# Recognizing a helical face: a minibinder against a bacterial peptidylprolyl isomerase

A single tryptophan stands out on the helical surface studied here. Large, aromatic and partly exposed, it offers a binder a broad surface to lean on. It belongs to a peptidylprolyl isomerase from Carboxylicivirga, possibly one domain of it; enzymes of this class speed the cis–trans isomerization of peptide bonds before proline. All structures and rankings below are computed, and none has been tested by experiment.

Target sequence: MKKLLFILSLALLTNLTVKSQATTQEIGLIGSILKSEVKVFFAQNMDLATNEAETFWEIYEAYEAELKPMSQQRIKFLQSIAENEGKMTEEELDKTIQQGIKITKKRTSLRAKYYKQMKKKLGIKVASQFYQIDGYINAHISASLHEGLPLIIPTED

Starting binder, 93 residues: MDEFREIVRYLFEAFIDFIEKTPNLDDEMKKRLVKRLNELKEEFDEEFEKFLKDAEKSDDPEETREKLMALLLDFANDFDDVFREYIEYLKSQ

Here is the predicted structure of the unmutated complex.
């Protein structure tokens, strides 16, 4: 039940960014609310010993700081797809898809970087839990963001 | 609309539960953080009730959306302040 409420809140907030064509300022505000939700979710679901907590949160906050601009880039990119529905040539569509792939690779590399850092300083248990929880959150945010997208159709000439 | 109230209420209660269950956290610090979180939860409930009354009378959906976002930002800032206080306490140990 509490995971369901968390999932619903993520879906509602993320849907507002792409589907409603939120401004940069609004994306920042929604991002701040999501940050609070994600921190609490980690706090409740990580199995941290007292001596692990300080180091975990230091690493997590560094991760979140690097993730934030990538998350904004992803939302803006998805908004551009929604805004330009039916307005792109095949060449423009290919360039757009390649950008999407690049964004995904960049985010995956960041997650791998911080898994390794967590593992090094806090051991495999904490790192695995971090990666699993982060992956769960990312999957739900991604699904919600993509729900606002039409199927891409190139322009006819 | 009531979904946002439930989400915020859940987040405050979840943070309180986390603080209360945290081993080796000083009892006075637990009391202080929990007291602050309960105060913020009550403040948000009051502000959200005002927002609902204003929204009910409004004929401007964009203004209502902006007011909701401002209210949720206040929550996020207040929540983050308490979380930062908790982290700063961890660093002092």
């Amino acid at each position: 039940m509490k995971k369901l409420l968390f999932i619903l809140s993520l879906a509602l907030l993320t849907n507002l960014t792409v589907k409603s064509q939120a401004t940069t300022q609004e994306i920042g505000l929604i991002g701040s609310i999501l940050k609070s939700e994600v921190k609490v979710f980690f706090a409740q679901n990580m199995d941290l010993a007292t001596n692990e907590a300080e180091t975990f949160w230091e690493i997590y906050e560094a991760y979140e700081a690097e993730l934030k601009p990538m998350s904004q880039q992803r939302i803006k990119f998805l908004q551009s797809i929604a805004e330009n529905e039916g307005k792109m040539t095949e060449e423009e569509l290919d360039k757009t898809i390649q950008q999407g792939i690049k964004i995904t690779k960049k985010r995956t590399s960041l997650r791998a970087k911080y898994y390794k850092q967590m593992k090094k300083k806090l051991g495999i248990k904490v790192a695995s839990q971090f990666y699993q929880i982060d992956g769960y959150i990312n999957a739900h945010i991604s699904a919600s963001l993509h729900e606002g997208l039409p199927l891409i159709i190139p322009t006819e000439d | 609309m009531d979904e946002f109230r439930e989400i915020v209420r859940y987040l405050f209660e979840a943070f309180i539960d986390f603080i209360e269950k945290t081993p080796n956290l000083d009892d006075e610090m637990k009391k202080r953080l929990v007291k602050r979180l309960n105060e913020l939860k009550e403040e948000f409930d009051e502000e959200f009730e005002k927002f609902l009354k204003d929204a009910e009378k409004s004929d401007d959906p964009e203004e209502t959306r902006e007011k909701l976002m401002a209210l949720l930002l206040d929550f996020a800032n207040d929540f983050d302040d308490v979380f930062r206080e908790y982290i700063e306490y961890l660093k002092s140990q």

The tryptophan is the target's Trp57. Around it lie Lys39, Ala53, Glu54 and Glu61. Farther along, the site turns greasy, with Leu12, Leu13, Leu16, Leu29 and Ile33, edged by the acids Glu26 and Glu37. The starting binder covers this surface with two helices. In the model, its helix 1 places Phe4, Ile7, Tyr10, Leu11 and Phe18 against the target, while its helix 3 contributes Arg65, Met69, Leu72, Phe79, Phe83 and Ile87. A loop after helix 1 brings Asn24 to the target's Thr50.

Each candidate below alters the current parent sequence and is compared with it.

## 1. Methionine 69 to tryptophan

Binder residue Met69, on helix 3, rests against the target's Leu29 and Ile30. The change puts a much larger aromatic side chain there. The candidate ranks level with the parent sequence, which is kept. Trp69 holds both contacts and also reaches the target's Leu16. Methionine probably covers this apolar patch well enough already that extra surface adds little.

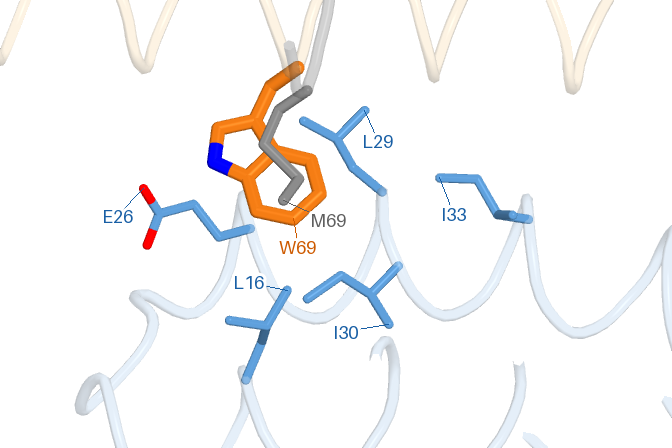
Methionine 69 to tryptophan, with the old side chain in gray, the new one in orange, and the target's Leu16, Glu26, Leu29, Ile30 and Ile33 in blue. Dashes in these pictures mark polar contacts in a single prediction; a bond that most other predictions lack is treated as absent in the text.

## 2. Lysine 91 to arginine

Near the end of helix 3, the binder's Lys91 lies along the target's Glu54. Arginine keeps the positive charge on a different head group. In the prediction the two sequences score about equally, so the parent sequence stays. Arg91 forms modelled salt bridges with the target's Glu54 and Glu58, while a few contacts elsewhere disappear, including Tyr10 with Lys2. Since the charge is the same before and after, a small effect is unsurprising.

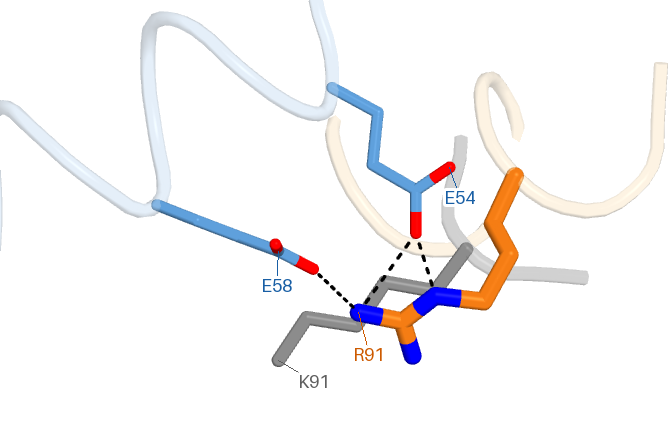
Lysine 91 to arginine, beside the target's Glu54 and Glu58.

## 3. Alanine 76 to arginine

Ala76 sits mid-helix 3, its small side chain against the target's Ser32 and Ile33. The change introduces a long, charged one. This candidate scores below the parent sequence and is set aside. The model does not place the complex firmly enough for new contacts to be read. A plausible reason is that so long and charged a side chain is hard to fit at a spot filled by a methyl group.

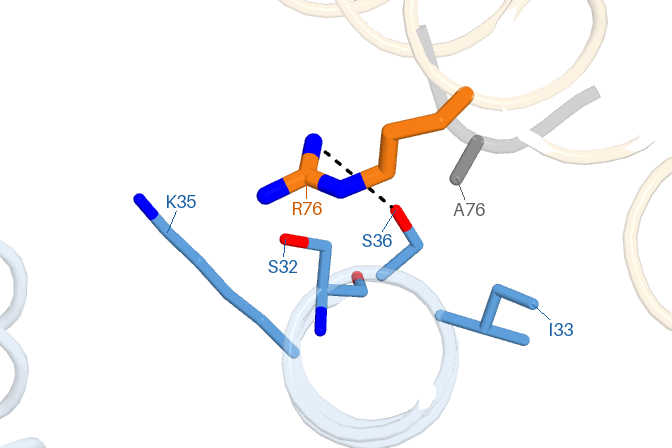
Alanine 76 to arginine, near the target's Ser32, Ile33, Lys35 and Ser36.

## 4. Leucine 72 to histidine

The binder's Leu72, also on helix 3, packs against the target's Ile33, one apolar side chain on another. Histidine is polar and carries a ring. It comes out behind in the prediction, and the parent sequence is retained. Again the modelled complex is too uncertain to show what His72 touches. The likely cost is the loss of a greasy partner for Ile33.

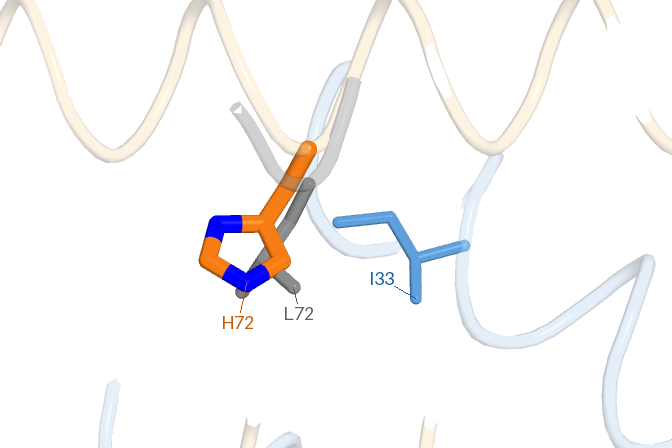
Leucine 72 to histidine, facing the target's Ile33.

## 5. Tyrosine 86 to isoleucine

Tyr86 lies toward the end of helix 3, only grazing the target's Ala53 and Trp57. Isoleucine removes both its ring and its hydroxyl. The candidate ranks lower than the parent sequence, which remains in place. No dependable contacts can be assigned to Ile86. The light contact of Tyr86 does not explain the drop; the tyrosine may matter in ways the contacts do not show.

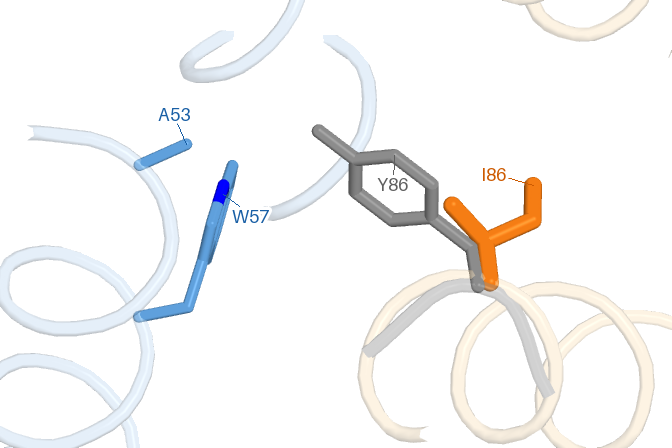
Tyrosine 86 to isoleucine, near the target's Ala53 and Trp57.

## 6. Proline 23 to alanine

Pro23 is in the loop after helix 1, just within reach of the target's Thr50. Alanine is smaller and lacks proline's rigid ring. With this change the candidate scores above the parent sequence and replaces it. Ala23 itself touches Thr50 no more than proline did, but its neighbor Asn24 now bonds to the backbone of Thr50, and Phe15 and Phe18 gain contacts with the target's Val40 and Gln44. A more flexible loop may let these neighbors settle.

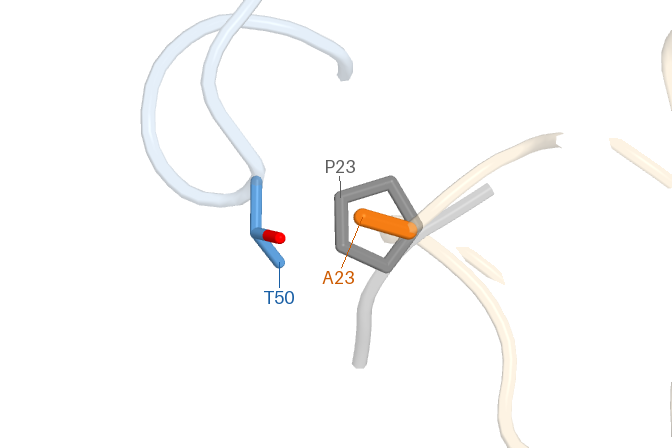
Proline 23 to alanine, beside the target's Thr50.

## 7. Aspartate 17 to tyrosine, arginine 65 to tyrosine, lysine 91 to arginine

Three binder positions change together. Asp17, on helix 1, lies at the margin of the target's Lys2 and Gln44; Arg65, on helix 3, forms a salt bridge with Glu26; Lys91 packs on Glu54. The combination comes out behind, and the parent sequence holds. Tyr17 still only skims Gln44. Tyr65 keeps a hydrogen bond to Glu26 but no charge to pair with it, and Arg91 gains a salt bridge with Glu54. Because arginine 91 alone ranked level earlier, the tyrosines are the likelier burden, though nothing separates them.

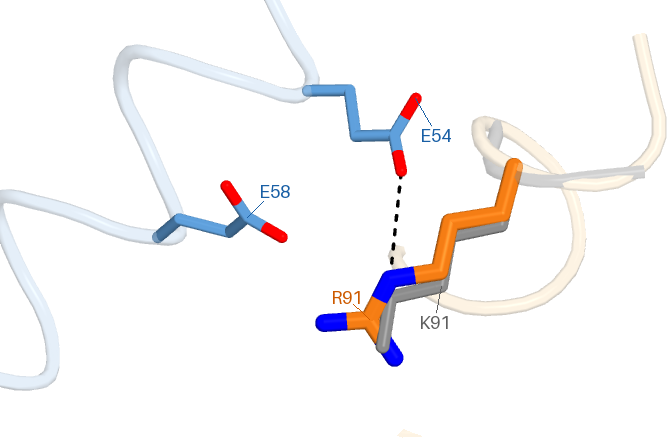
Lysine 91 to arginine, one of three simultaneous changes, with the target's Glu54 and Glu58.

## 8. Phenylalanine 83 to tryptophan

The binder's Phe83, on helix 3, packs on the target's Lys39 and Trp57. Tryptophan offers a wider aromatic surface and an N–H group. It ranks higher than the parent sequence and takes over that role. Trp83 keeps both contacts, adds Ala43 and forms a predicted hydrogen bond to Glu61. The larger aromatic side chain probably suits this spot because it can pack and hydrogen-bond at once.

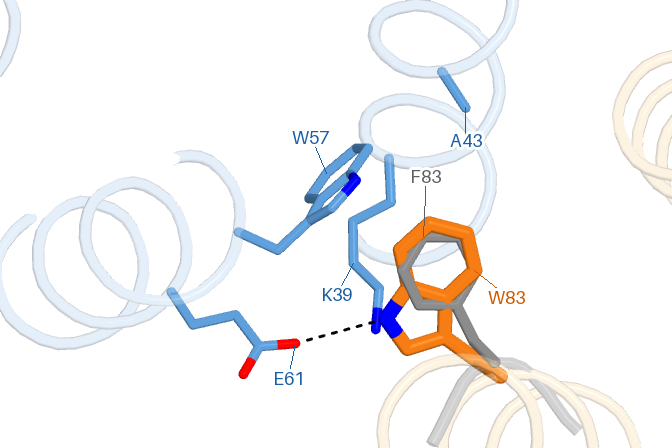
Phenylalanine 83 to tryptophan, among the target's Lys39, Ala43, Trp57 and Glu61.

## 9. Phenylalanine 18 to arginine

Late in helix 1, Phe18 presses on the target's Ala43. The change trades an apolar ring for a positive charge. The candidate falls far below the parent sequence, which continues unchanged. The predicted complex is too unsettled to yield contacts for Arg18. A charged side chain is presumably a poor substitute where the partner is a bare methyl group.

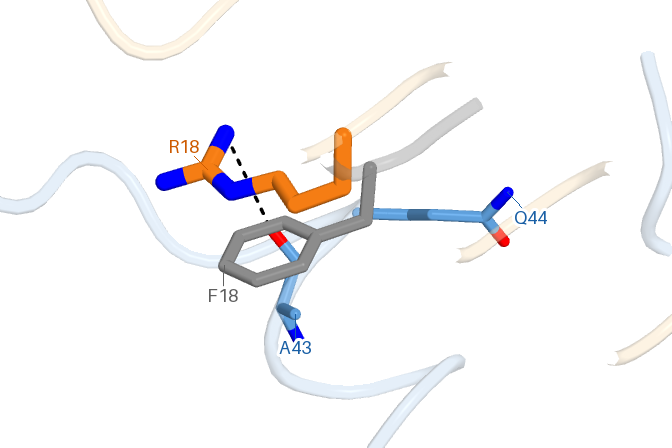
Phenylalanine 18 to arginine, near the target's Ala43 and Gln44.

## 10. Alanine 14 to valine

Ala14 is at the middle of helix 1, where its backbone hydrogen-bonds to the target's Gln44. Valine adds a modest, branched bulk. In the prediction it ranks far lower, so the parent sequence is not replaced. Val14 packs on the target's Met1, Val40 and Gln44, but the backbone bond is gone. More contact has not helped; the added bulk may be too much for a close approach of the two chains.

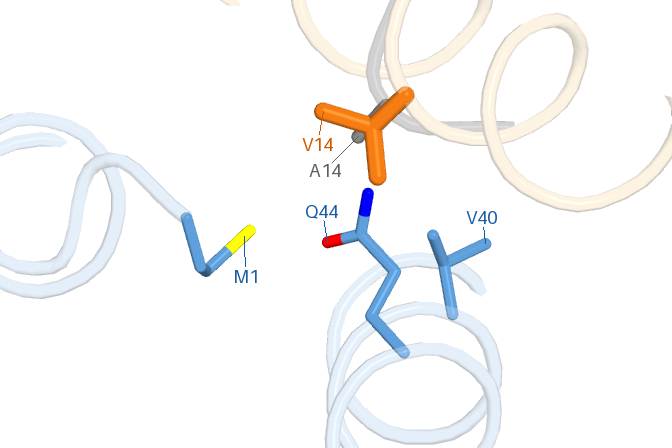
Alanine 14 to valine, with the target's Met1, Val40 and Gln44.

## 11. Methionine 69 to valine, phenylalanine 75 to tryptophan, isoleucine 87 to threonine

All three changes lie on binder helix 3. Met69 touches the target's Glu26 and Leu29, Phe75 rests on Ile33, and Ile87 packs on Trp57. Together they score below the parent sequence, which is kept. Val69 retains only Leu29, Trp75 still meets Ile33, and Thr87 merely brushes Trp57 and Glu61. Shrinking the apolar surface at 69 and 87 may be the cause, but the changes cannot be judged singly.

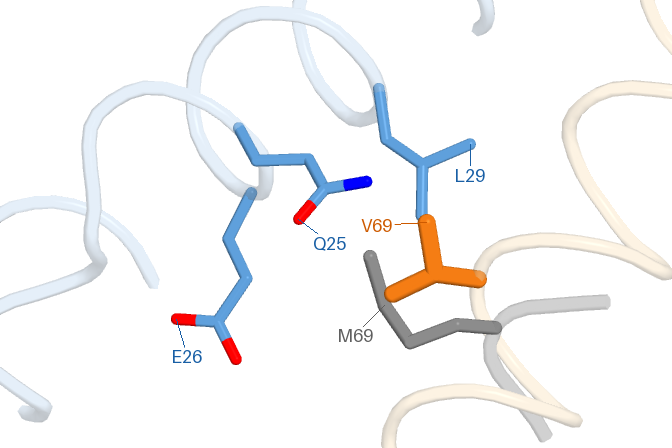
Methionine 69 to valine, one of three simultaneous changes, near the target's Gln25, Glu26 and Leu29.

## 12. Alanine 76 to asparagine

Helix 3 position 76 returns, with Ala76 now only lightly against the target's Ser32. Asparagine is polar but small and uncharged. This candidate comes out ahead and becomes the parent sequence. Asn76 packs on the target's Leu29 and Ile33, while nearby Asp80 exchanges its salt bridge with Lys39 for a hydrogen bond to Ser36. Compared with arginine, asparagine probably fits because it adds reach without length or charge.

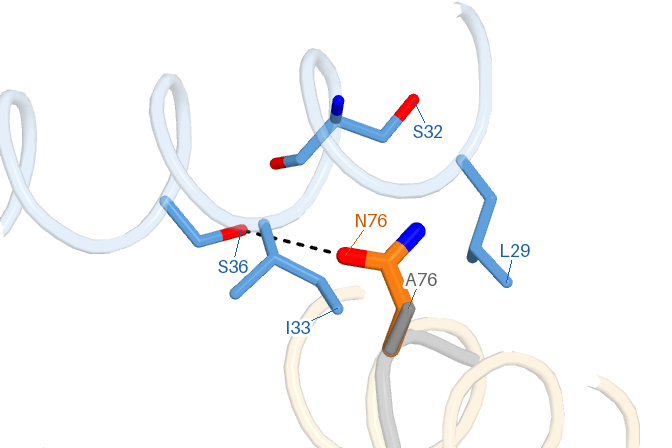
Alanine 76 to asparagine, among the target's Leu29, Ser32, Ile33 and Ser36.

## 13. Tyrosine 86 to phenylalanine

Tyr86 still sits loosely by the target's Ala53 and Trp57. Phenylalanine keeps the ring and removes only the hydroxyl. The candidate ranks far below the parent sequence, which stands. Phe86 holds no steady contact with the target, and hydrogen bonds made by Ala14, Asp17 and Ala23 vanish too. The hydroxyl therefore seems to matter, although the parent model shows no bond from it to the target.

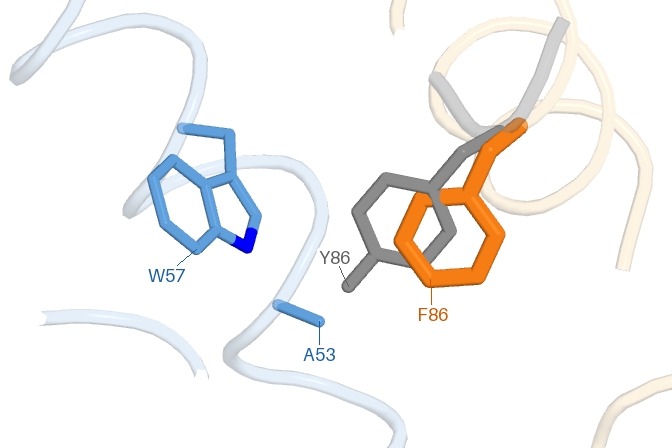
Tyrosine 86 to phenylalanine, near the target's Ala53 and Trp57.

## 14. Asparagine 24 to tyrosine

In the loop, Asn24 hydrogen-bonds to both the backbone and the side chain of the target's Thr50 and packs on Ala53. Tyrosine is far bulkier. It scores far below the parent sequence and is not adopted. Tyr24 bonds instead to the backbone of Leu48 and packs on Leu48, Thr50 and Ala53, while Ala23 loses its backbone bond to Thr50. The large ring probably disturbs a snug loop.

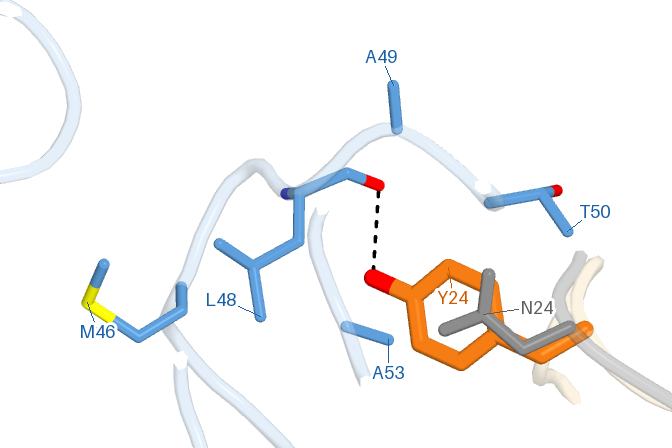
Asparagine 24 to tyrosine, with the target's Met46, Leu48, Ala49, Thr50 and Ala53.

## 15. Alanine 14 to leucine

The backbone of Ala14, on helix 1, again bonds to the target's Gln44. Leucine is larger than the valine tried before. The result is a rank far beneath the parent sequence, which remains. Leu14 packs on the target's Val40 and Gln44 and, unlike valine, keeps the backbone bond. Losing that bond thus cannot account for both failures in the prediction; side-chain bulk is the explanation that fits each.

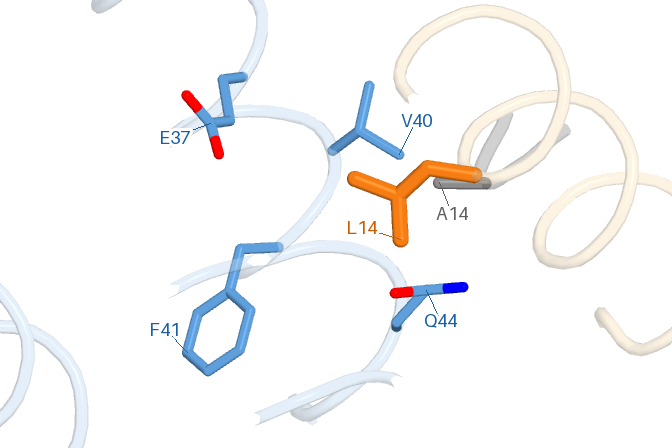
Alanine 14 to leucine, near the target's Glu37, Val40, Phe41 and Gln44.

## 16. Tyrosine 10 to histidine, leucine 11 to isoleucine, asparagine 24 to glutamine

Two changes fall on helix 1 and one in the loop. Tyr10 packs on the target's Leu5 and Phe6, Leu11 on Glu37, and Asn24 on Ala53 with hydrogen bonds to Thr50. The trio ranks above the parent sequence and supersedes it. His10 touches Leu5 and Glu37, Ile11 stays on Glu37, and Gln24 keeps Ala53 but not its Thr50 bonds. Elsewhere, Tyr86 now packs on and hydrogen-bonds to Trp57, which may help. No single change can claim the gain.

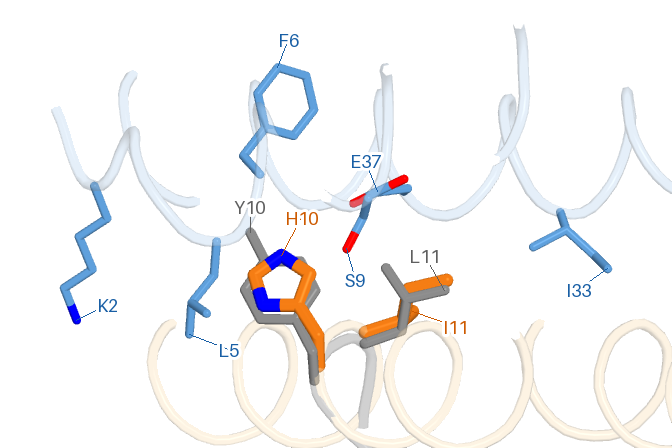
Tyrosine 10 to histidine and leucine 11 to isoleucine, with the target's Lys2, Leu5, Phe6, Ser9, Ile33 and Glu37.

## The best design

The last candidate is the overall best, and it ranks far higher than the starting binder in the prediction. It carries histidine 10, isoleucine 11, alanine 23, glutamine 24, asparagine 76 and tryptophan 83.

Best sequence: MDEFREIVRHIFEAFIDFIEKTAQLDDEMKKRLVKRLNELKEEFDEEFEKFLKDAEKSDDPEETREKLMALLLDFNNDFDDVWREYIEYLKSQ

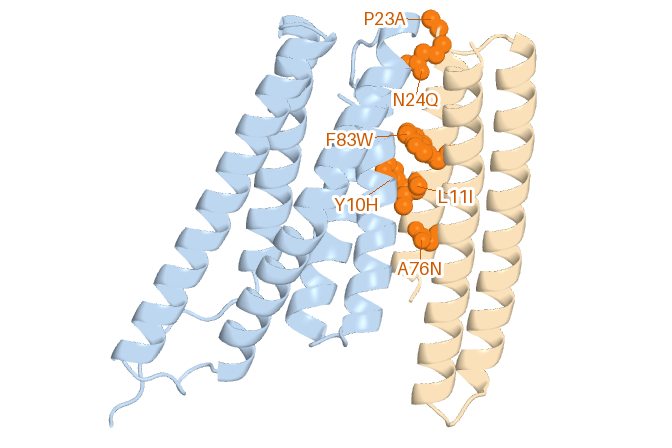
The whole complex, target in pale blue and binder in pale orange, with side chains that differ from the start shown as orange spheres.

## What this target wants from a binder

The predictions favor an aromatic cluster around the target's Trp57. Binder position 83 does best with tryptophan, and position 86 favors tyrosine, hydroxyl included. Ile87 adds apolar cover, and its change to threonine appears only in a losing combination, so its own weight is uncertain.

Against the target's Leu29 and Ile33, the favored side chains are apolar: leucine at 72, and methionine at 69, where tryptophan is tolerated. Position 76 accepts a small polar asparagine but not a long, charged arginine. On helix 1, position 18 calls for phenylalanine, and position 14 should stay alanine, since both larger apolar side chains fare far worse.

The loop favors alanine over proline at 23 and appears to resist tyrosine at 24; glutamine is acceptable there at least alongside histidine 10 and isoleucine 11. At the acidic edges, a positive charge suits position 91, as lysine or arginine alike, and arginine 65 pairs sensibly with Glu26, though its replacement was never tested alone.

What to avoid, as far as the predictions go, is charge or polarity in the greasy center, and bulk where the helix or loop runs close to the target.